# A minibinder against an NlpC/P60 domain protein

Our target was an NlpC/P60 domain-containing protein from Verrucomicrobiaceae.

Target sequence: MATYHPPVHLNPPPVSTPSVRGKVRLVNGLAIAPSDAPPVVHRAVAAGNRLQKMPYKWGGGHAVLNDNGYDCSGTVSYVLREAGLMKGQMPSRGFFNYGESGEGEWITVWVRDGHVFMIIGGLRLDTGGSTTRTGPRWKTRSRSYKGLVPRHPRGL

Starting binder: SSEEILLNKLRELLAKLDLSEVVSFELEIERDENGDISELGVRYLNKDDDDPYDFIFDANGEQII

Every structure and effect you'll hear about was computed, and none was measured.

## 1. Binder positions 62 and 64

Our first mutant, glutamate 62 to alanine with isoleucine 64 to phenylalanine, was predicted to lower affinity. Glu62 had formed a salt bridge with the target's Arg93, and Ile64's backbone had hydrogen-bonded to its His62. Alanine cannot make that bridge, but without a reliable pose we couldn't blame either replacement. We kept the starting design.

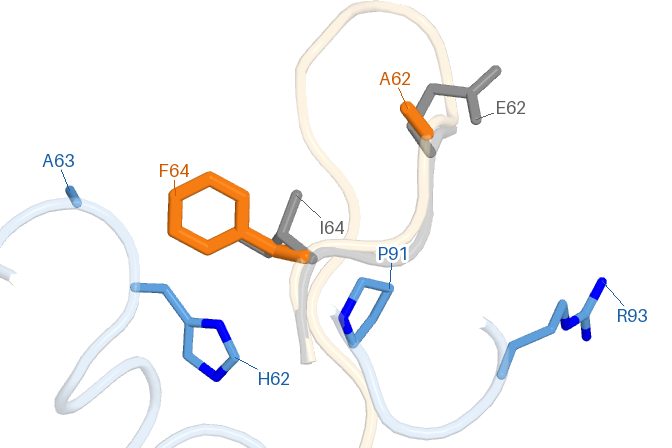
Glutamate 62 to alanine and isoleucine 64 to phenylalanine near target His62 and Arg93, with old side chains gray, new ones orange and target residues blue. Here and below, any dashes link polar atoms that lie close in one sampled model; the discussion ignores those that don't recur across predictions.

## 2. Binder positions 50 and 53

Aspartate 50 to threonine with tyrosine 53 to phenylalanine was a probable impairment to binding. Asp50 had hydrogen-bonded to the backbones of target Gly129 and Ser144, while Tyr53 lay against target Arg112. The mutant's placement was uncertain, so the cause stayed open.

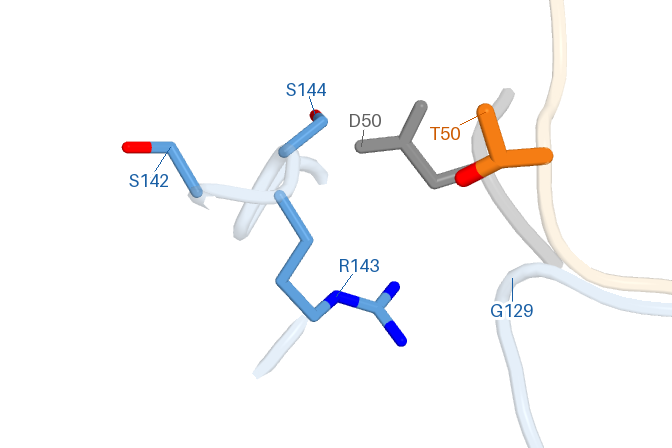
Aspartate 50 to threonine, with target Gly129, Arg143 and Ser144.

## 3. Binder positions 43 and 53

With arginine 43 to valine and tyrosine 53 to glutamate, the binder was expected to grip more loosely. Arg43 had rested on the target's Tyr56 and Trp58, hydrogen-bonding to the former. You might think glutamate would suit the target's Arg112, but no dependable pose emerged to test that idea.

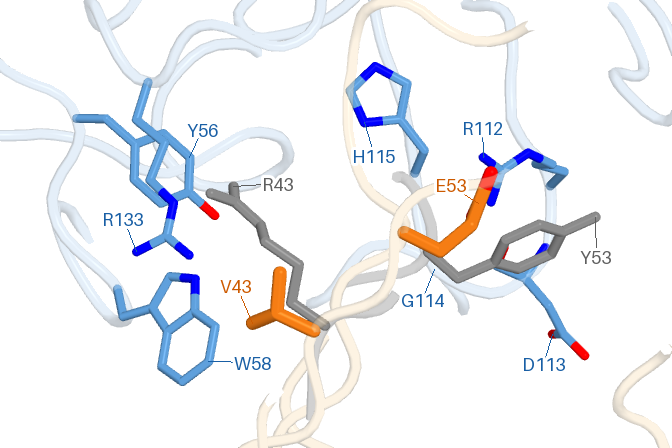
Arginine 43 to valine and tyrosine 53 to glutamate, laid onto the earlier pose, with target Tyr56, Trp58 and Arg112.

## 4. Binder position 55

Next came phenylalanine 55 to tyrosine, and in a word, the prediction was neutral. Both rings, on the binder's third strand, sat against target Asp113 and Gly114. The new hydroxyl added a hydrogen bond to Asp113, perhaps only repaying the cost of shedding water. Phenylalanine stayed.

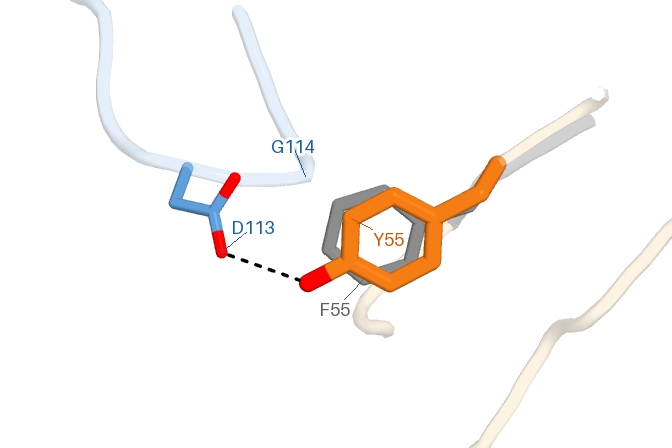
Phenylalanine 55 to tyrosine, with target Asp113 and Gly114.

## 5. Binder position 54

After aspartate 54 to phenylalanine, the complex was predicted to form less readily. Asp54 had hydrogen-bonded to target Tyr56 and Trp58, and its backbone had paired with that of target Gly114. A bulky ring may not fit there, though we had no trustworthy pose to check.

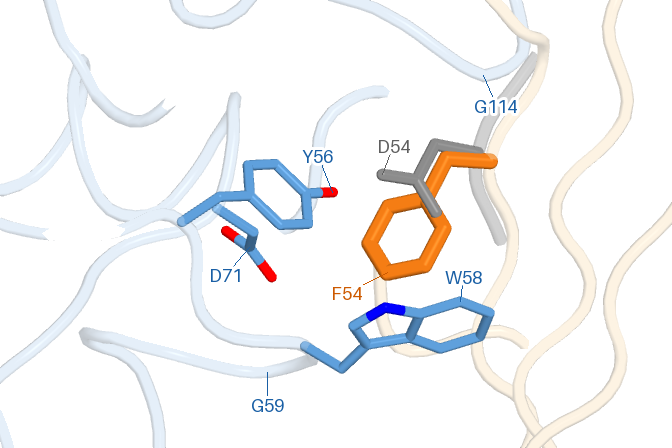
Aspartate 54 to phenylalanine, with target Tyr56, Trp58 and Gly114.

## 6. Binder position 51

Introduced into the best design so far, aspartate 51 to serine produced a large gain in predicted binding. This loop aspartate had formed salt bridges with the target's Arg112 and Arg143. Serine hydrogen-bonded to both and to target His115, and kept the backbone bond to Arg112. So why would giving up salt bridges help? Possibly a small, neutral hydroxyl fitted this polar niche better and cost less to bury. We carried Ser51 forward.

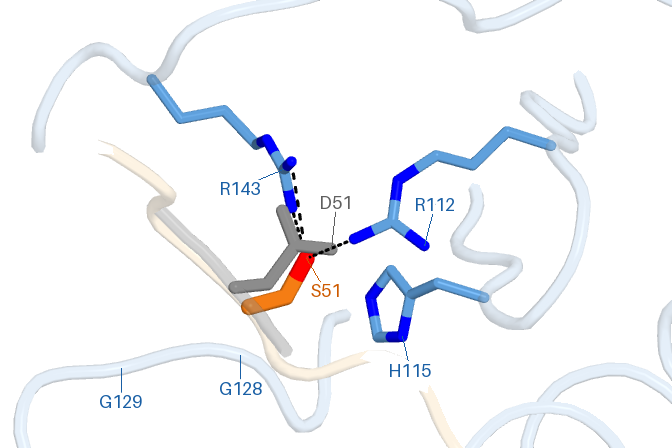
Aspartate 51 to serine, with target Arg112, His115 and Arg143.

## 7. Binder position 53

The mutant carrying tyrosine 53 to arginine was classed as lowering predicted affinity. Arginine still lay against the target's Arg112, but now two positive charges were side by side, and they probably repelled. The binder's Asp49 gained a salt bridge to Arg112, while its Lys16 lost one to target Asp113.

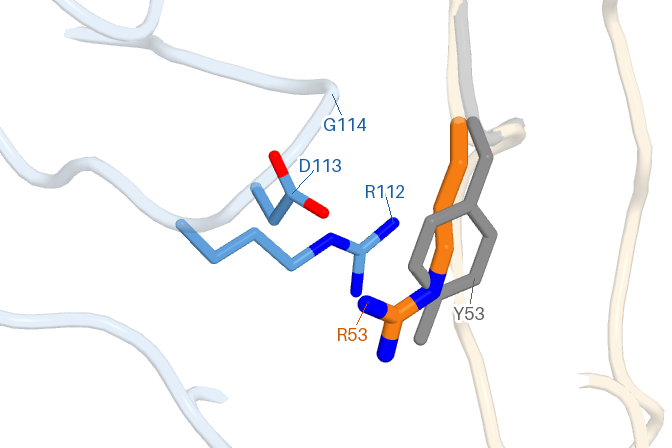
Tyrosine 53 to arginine, with target Arg112 and Asp113.

## 8. Binder positions 26 and 51

Glutamate 26 to aspartate with serine 51 to tyrosine was a probable impairment to binding, and a large one. Glu26, on the first strand, had formed a salt bridge with target Arg133. Shortening it might have broken that link, or tyrosine might have overfilled the serine's niche. The pose was too uncertain to say.

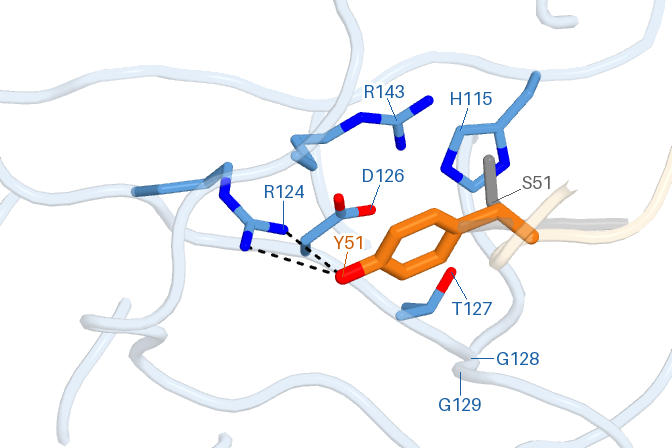
Serine 51 to tyrosine, with target His115, Thr127 and Arg143.

## 9. Binder position 51

Once we changed serine 51 to histidine, the binder was expected to hold on far more loosely. Histidine hydrogen-bonded to target His115 and Thr127, but serine's side-chain bonds to Arg112 and Arg143 were gone. This lone replacement suggested that the niche preferred something small.

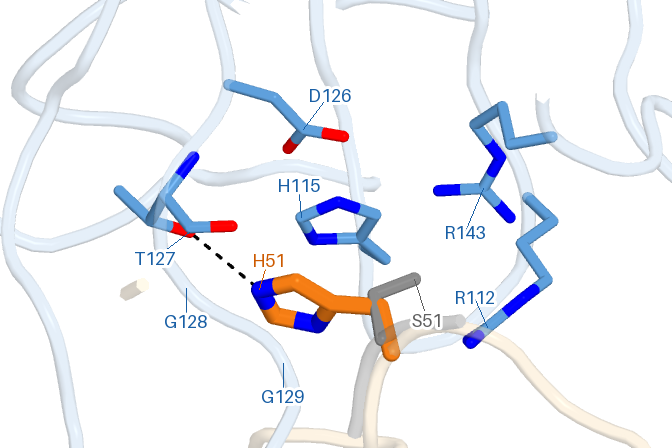
Serine 51 to histidine, with target Arg112, His115, Thr127 and Arg143.

## 10. Binder position 54

If I had to sum up aspartate 54 to glycine, the prediction was simply worse. The backbone bond to target Gly114 survived, while the hydrogen bonds to target Tyr56 and Trp58 vanished. Glycine's flexibility may also have loosened the strand.

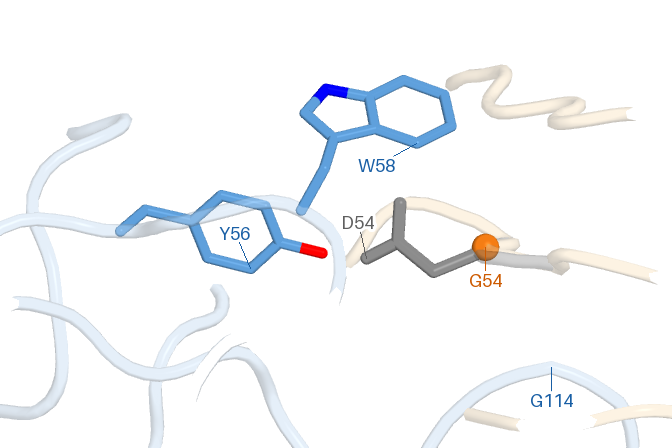
Aspartate 54 to glycine, with target Tyr56, Trp58 and Gly114.

## 11. Binder position 55

Following phenylalanine 55 to leucine, the modelled complex formed much less readily. Leucine touched the target's Gly114 but no longer its Asp113. The binder also lost links from Lys16 to Asp113, Asp54 to Trp58 and Gln63 to Ser92. A flat ring seemed to seat this strand in a way that a branched chain could not.

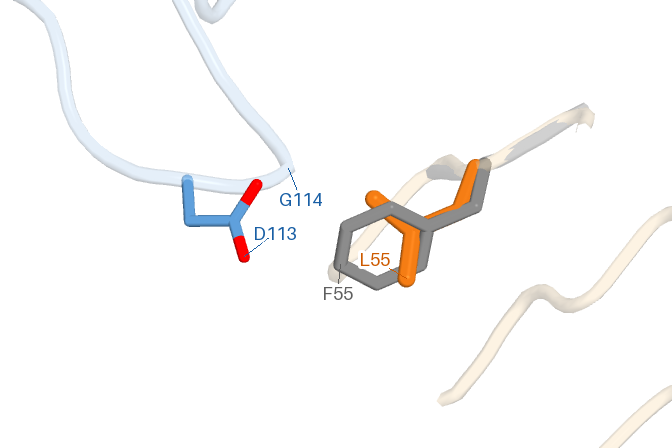
Phenylalanine 55 to leucine, with target Asp113 and Gly114.

## 12. Binder position 28

Glutamate 28 to arginine brought a gain in predicted binding. Both residues, on the first strand, leaned on the target's Trp58, and the binder's Lys16 actually lost its bridge to Asp113, so the contacts didn't explain the gain. Arginine can interact favorably with an aromatic face, which was one possibility. Arg28 joined Ser51 in the best design so far.

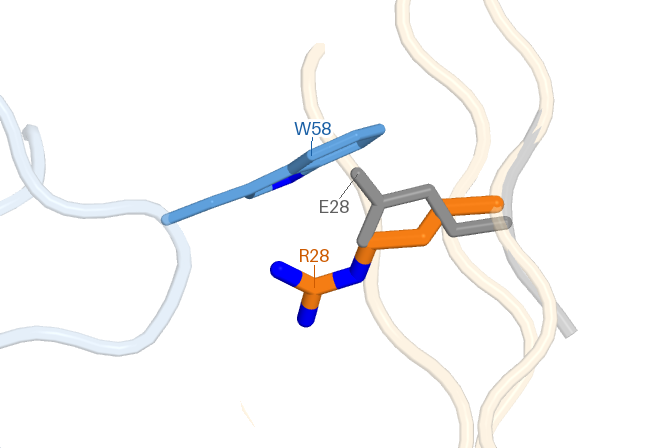
Glutamate 28 to arginine, with target Trp58.

## 13. Binder position 53

On this new background, tyrosine 53 to arginine came out as affinity-lowering in the prediction. Again it put a positive charge beside the target's Arg112, and again the binder's Asp49 bridged to that residue. Seeing this twice strengthened the case for repulsion.

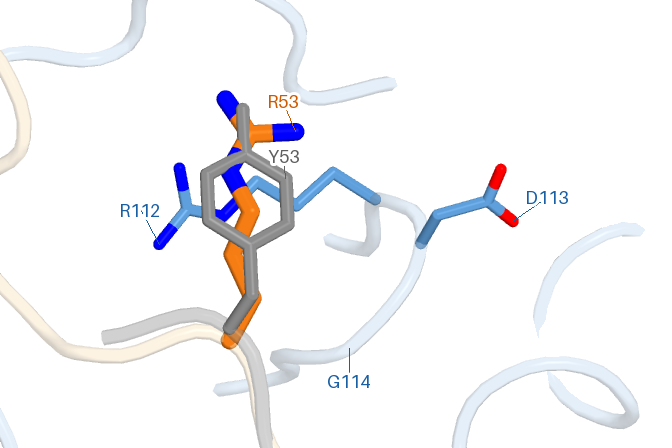
Tyrosine 53 to arginine, with target Arg112 and Gly114.

## 14. Binder positions 54 and 55

Aspartate 54 to alanine with phenylalanine 55 to tyrosine was a probable improvement in binding. Ala54 gave up the hydrogen bonds to target Tyr56 and Trp58 but kept the backbone bond to Gly114. Tyr55 hydrogen-bonded to target Asp113, which the binder's Tyr53 now touched too. Elsewhere, Ser51 traded its side-chain bond to target Arg112 for one to His115, and Glu26 lost its bridge to Arg133.

Remember that tyrosine alone had been neutral on an earlier background, and alanine was never tried alone, so the credit belonged to the pair. We carried both forward.

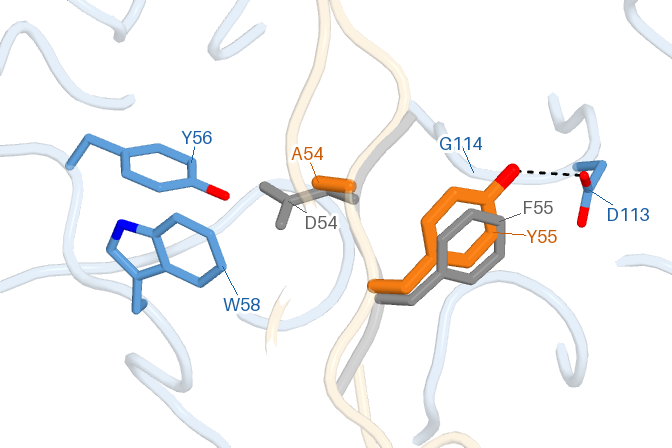
Aspartate 54 to alanine and phenylalanine 55 to tyrosine, with target Tyr56, Trp58, Asp113 and Gly114.

## 15. Binder position 48

With aspartate 48 to lysine, the binder was expected to grip about as tightly as the best design so far. Neither residue at this loop position made lasting contact with the target, which presumably explained why reversing the charge mattered so little. We kept aspartate.

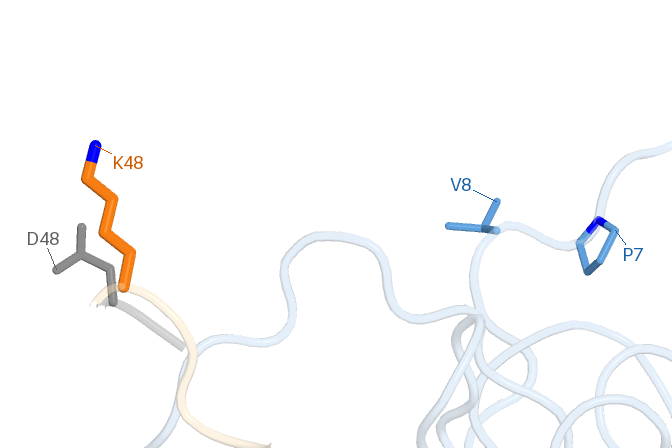
Aspartate 48 to lysine, with target Pro7 and Val8.

## 16. Binder position 55

My summary of tyrosine 55 to arginine, going by the prediction, was much worse. Arginine formed a salt bridge with target Asp113 but lost the ring's close fit against Asp113 and Gly114. The binder's tail also lost the Glu62 bridge to target Arg93 and the bonds from Gln63 and Ile65 to Ser92. As with leucine, removing the ring appeared to unsettle more distant contacts.

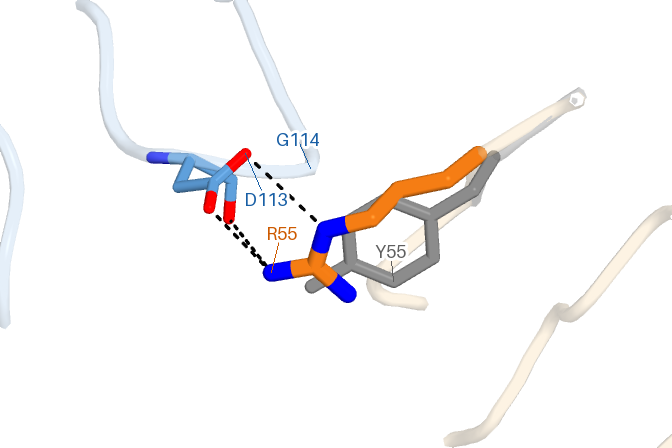
Tyrosine 55 to arginine, with target Asp113 and Gly114.

## 17. Binder positions 54 and 65

After alanine 54 to aspartate and isoleucine 65 to valine, the complex was predicted to assemble less readily. Asp54 restored the hydrogen bonds to target Tyr56 and Trp58. At the binder's very end, Val65 still touched target His62 but lost isoleucine's contact with Asp71 and its backbone bond to Ser92. Either replacement could have been responsible.

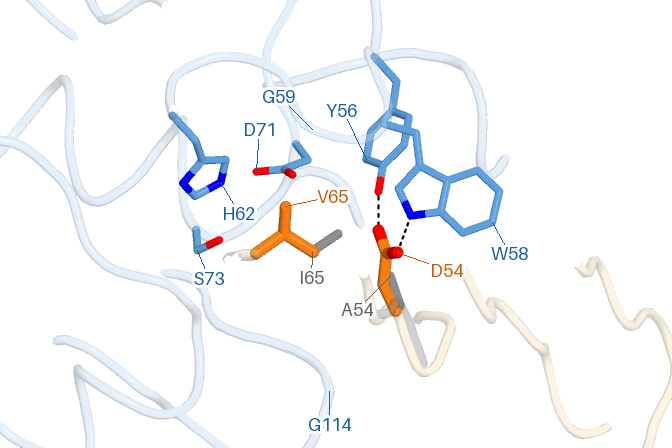
Alanine 54 to aspartate and isoleucine 65 to valine, with target Tyr56, Trp58, His62 and Asp71.

## 18. Binder positions 43 and 53

Introduced together, arginine 43 to valine and tyrosine 53 to threonine produced a loss in predicted binding. Val43, on the second strand, touched target Trp58 and Arg133 but lost arginine's contacts with Tyr56 and Ser130. Thr53 hydrogen-bonded to target Arg112 and touched Gly114, where tyrosine had lain across Arg112 and Asp113. The shorter side chains may have covered the surface less well, though we couldn't separate their effects.

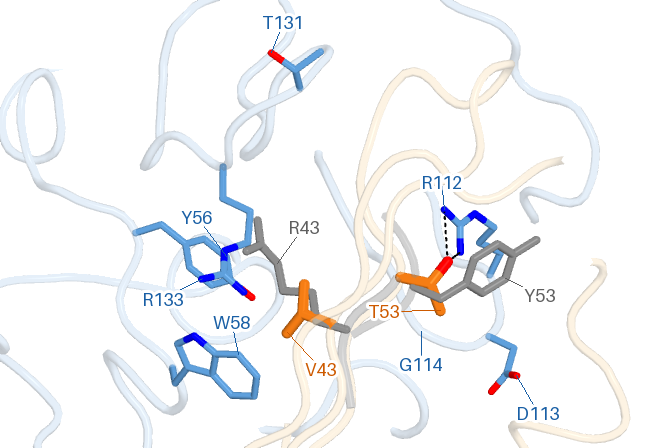
Arginine 43 to valine and tyrosine 53 to threonine, with target Tyr56, Trp58, Arg112 and Asp113.

## What this target wants

Mutant 14 was the best overall, carrying Arg28, Ser51, Ala54 and Tyr55. It had a confidently modelled interface and was predicted to bind far better than the starting design.

Final binder: SSEEILLNKLRELLAKLDLSEVVSFELRIERDENGDISELGVRYLNKDDDSPYAYIFDANGEQII

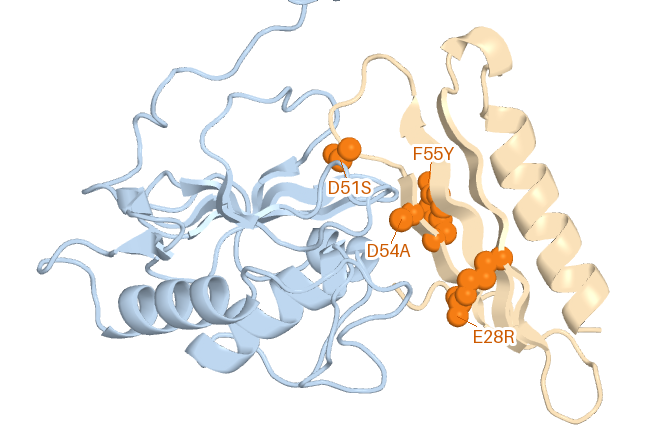
The whole final complex, with the target pale blue, the binder pale orange and the side chains that differ from the start as orange spheres.

So what should you take away? The predictions favored a binder whose residues 51 to 55 ran along the target's Arg112 to His115, held by backbone hydrogen bonds. They favored small, polar serine at 51, tyrosine at 53 against Arg112, and an aromatic ring at 55 over Asp113 and Gly114. Alanine did well at 54 when paired with Tyr55.

Around the target's Trp58, they favored arginine at binder position 28, with Arg43 and Ile56 alongside. The best design also kept its tail, with Glu62 bridging to target Arg93 and Gln63 and Ile65 bonding to Ser92, although none of these was tested alone.

They argued against bulk at 51, positive charge at 53, glycine or phenylalanine at 54, and losing the ring at 55. And at both 51 and 55, a residue that formed a salt bridge fared far worse in the predictions than a neutral one that seemed to fit better.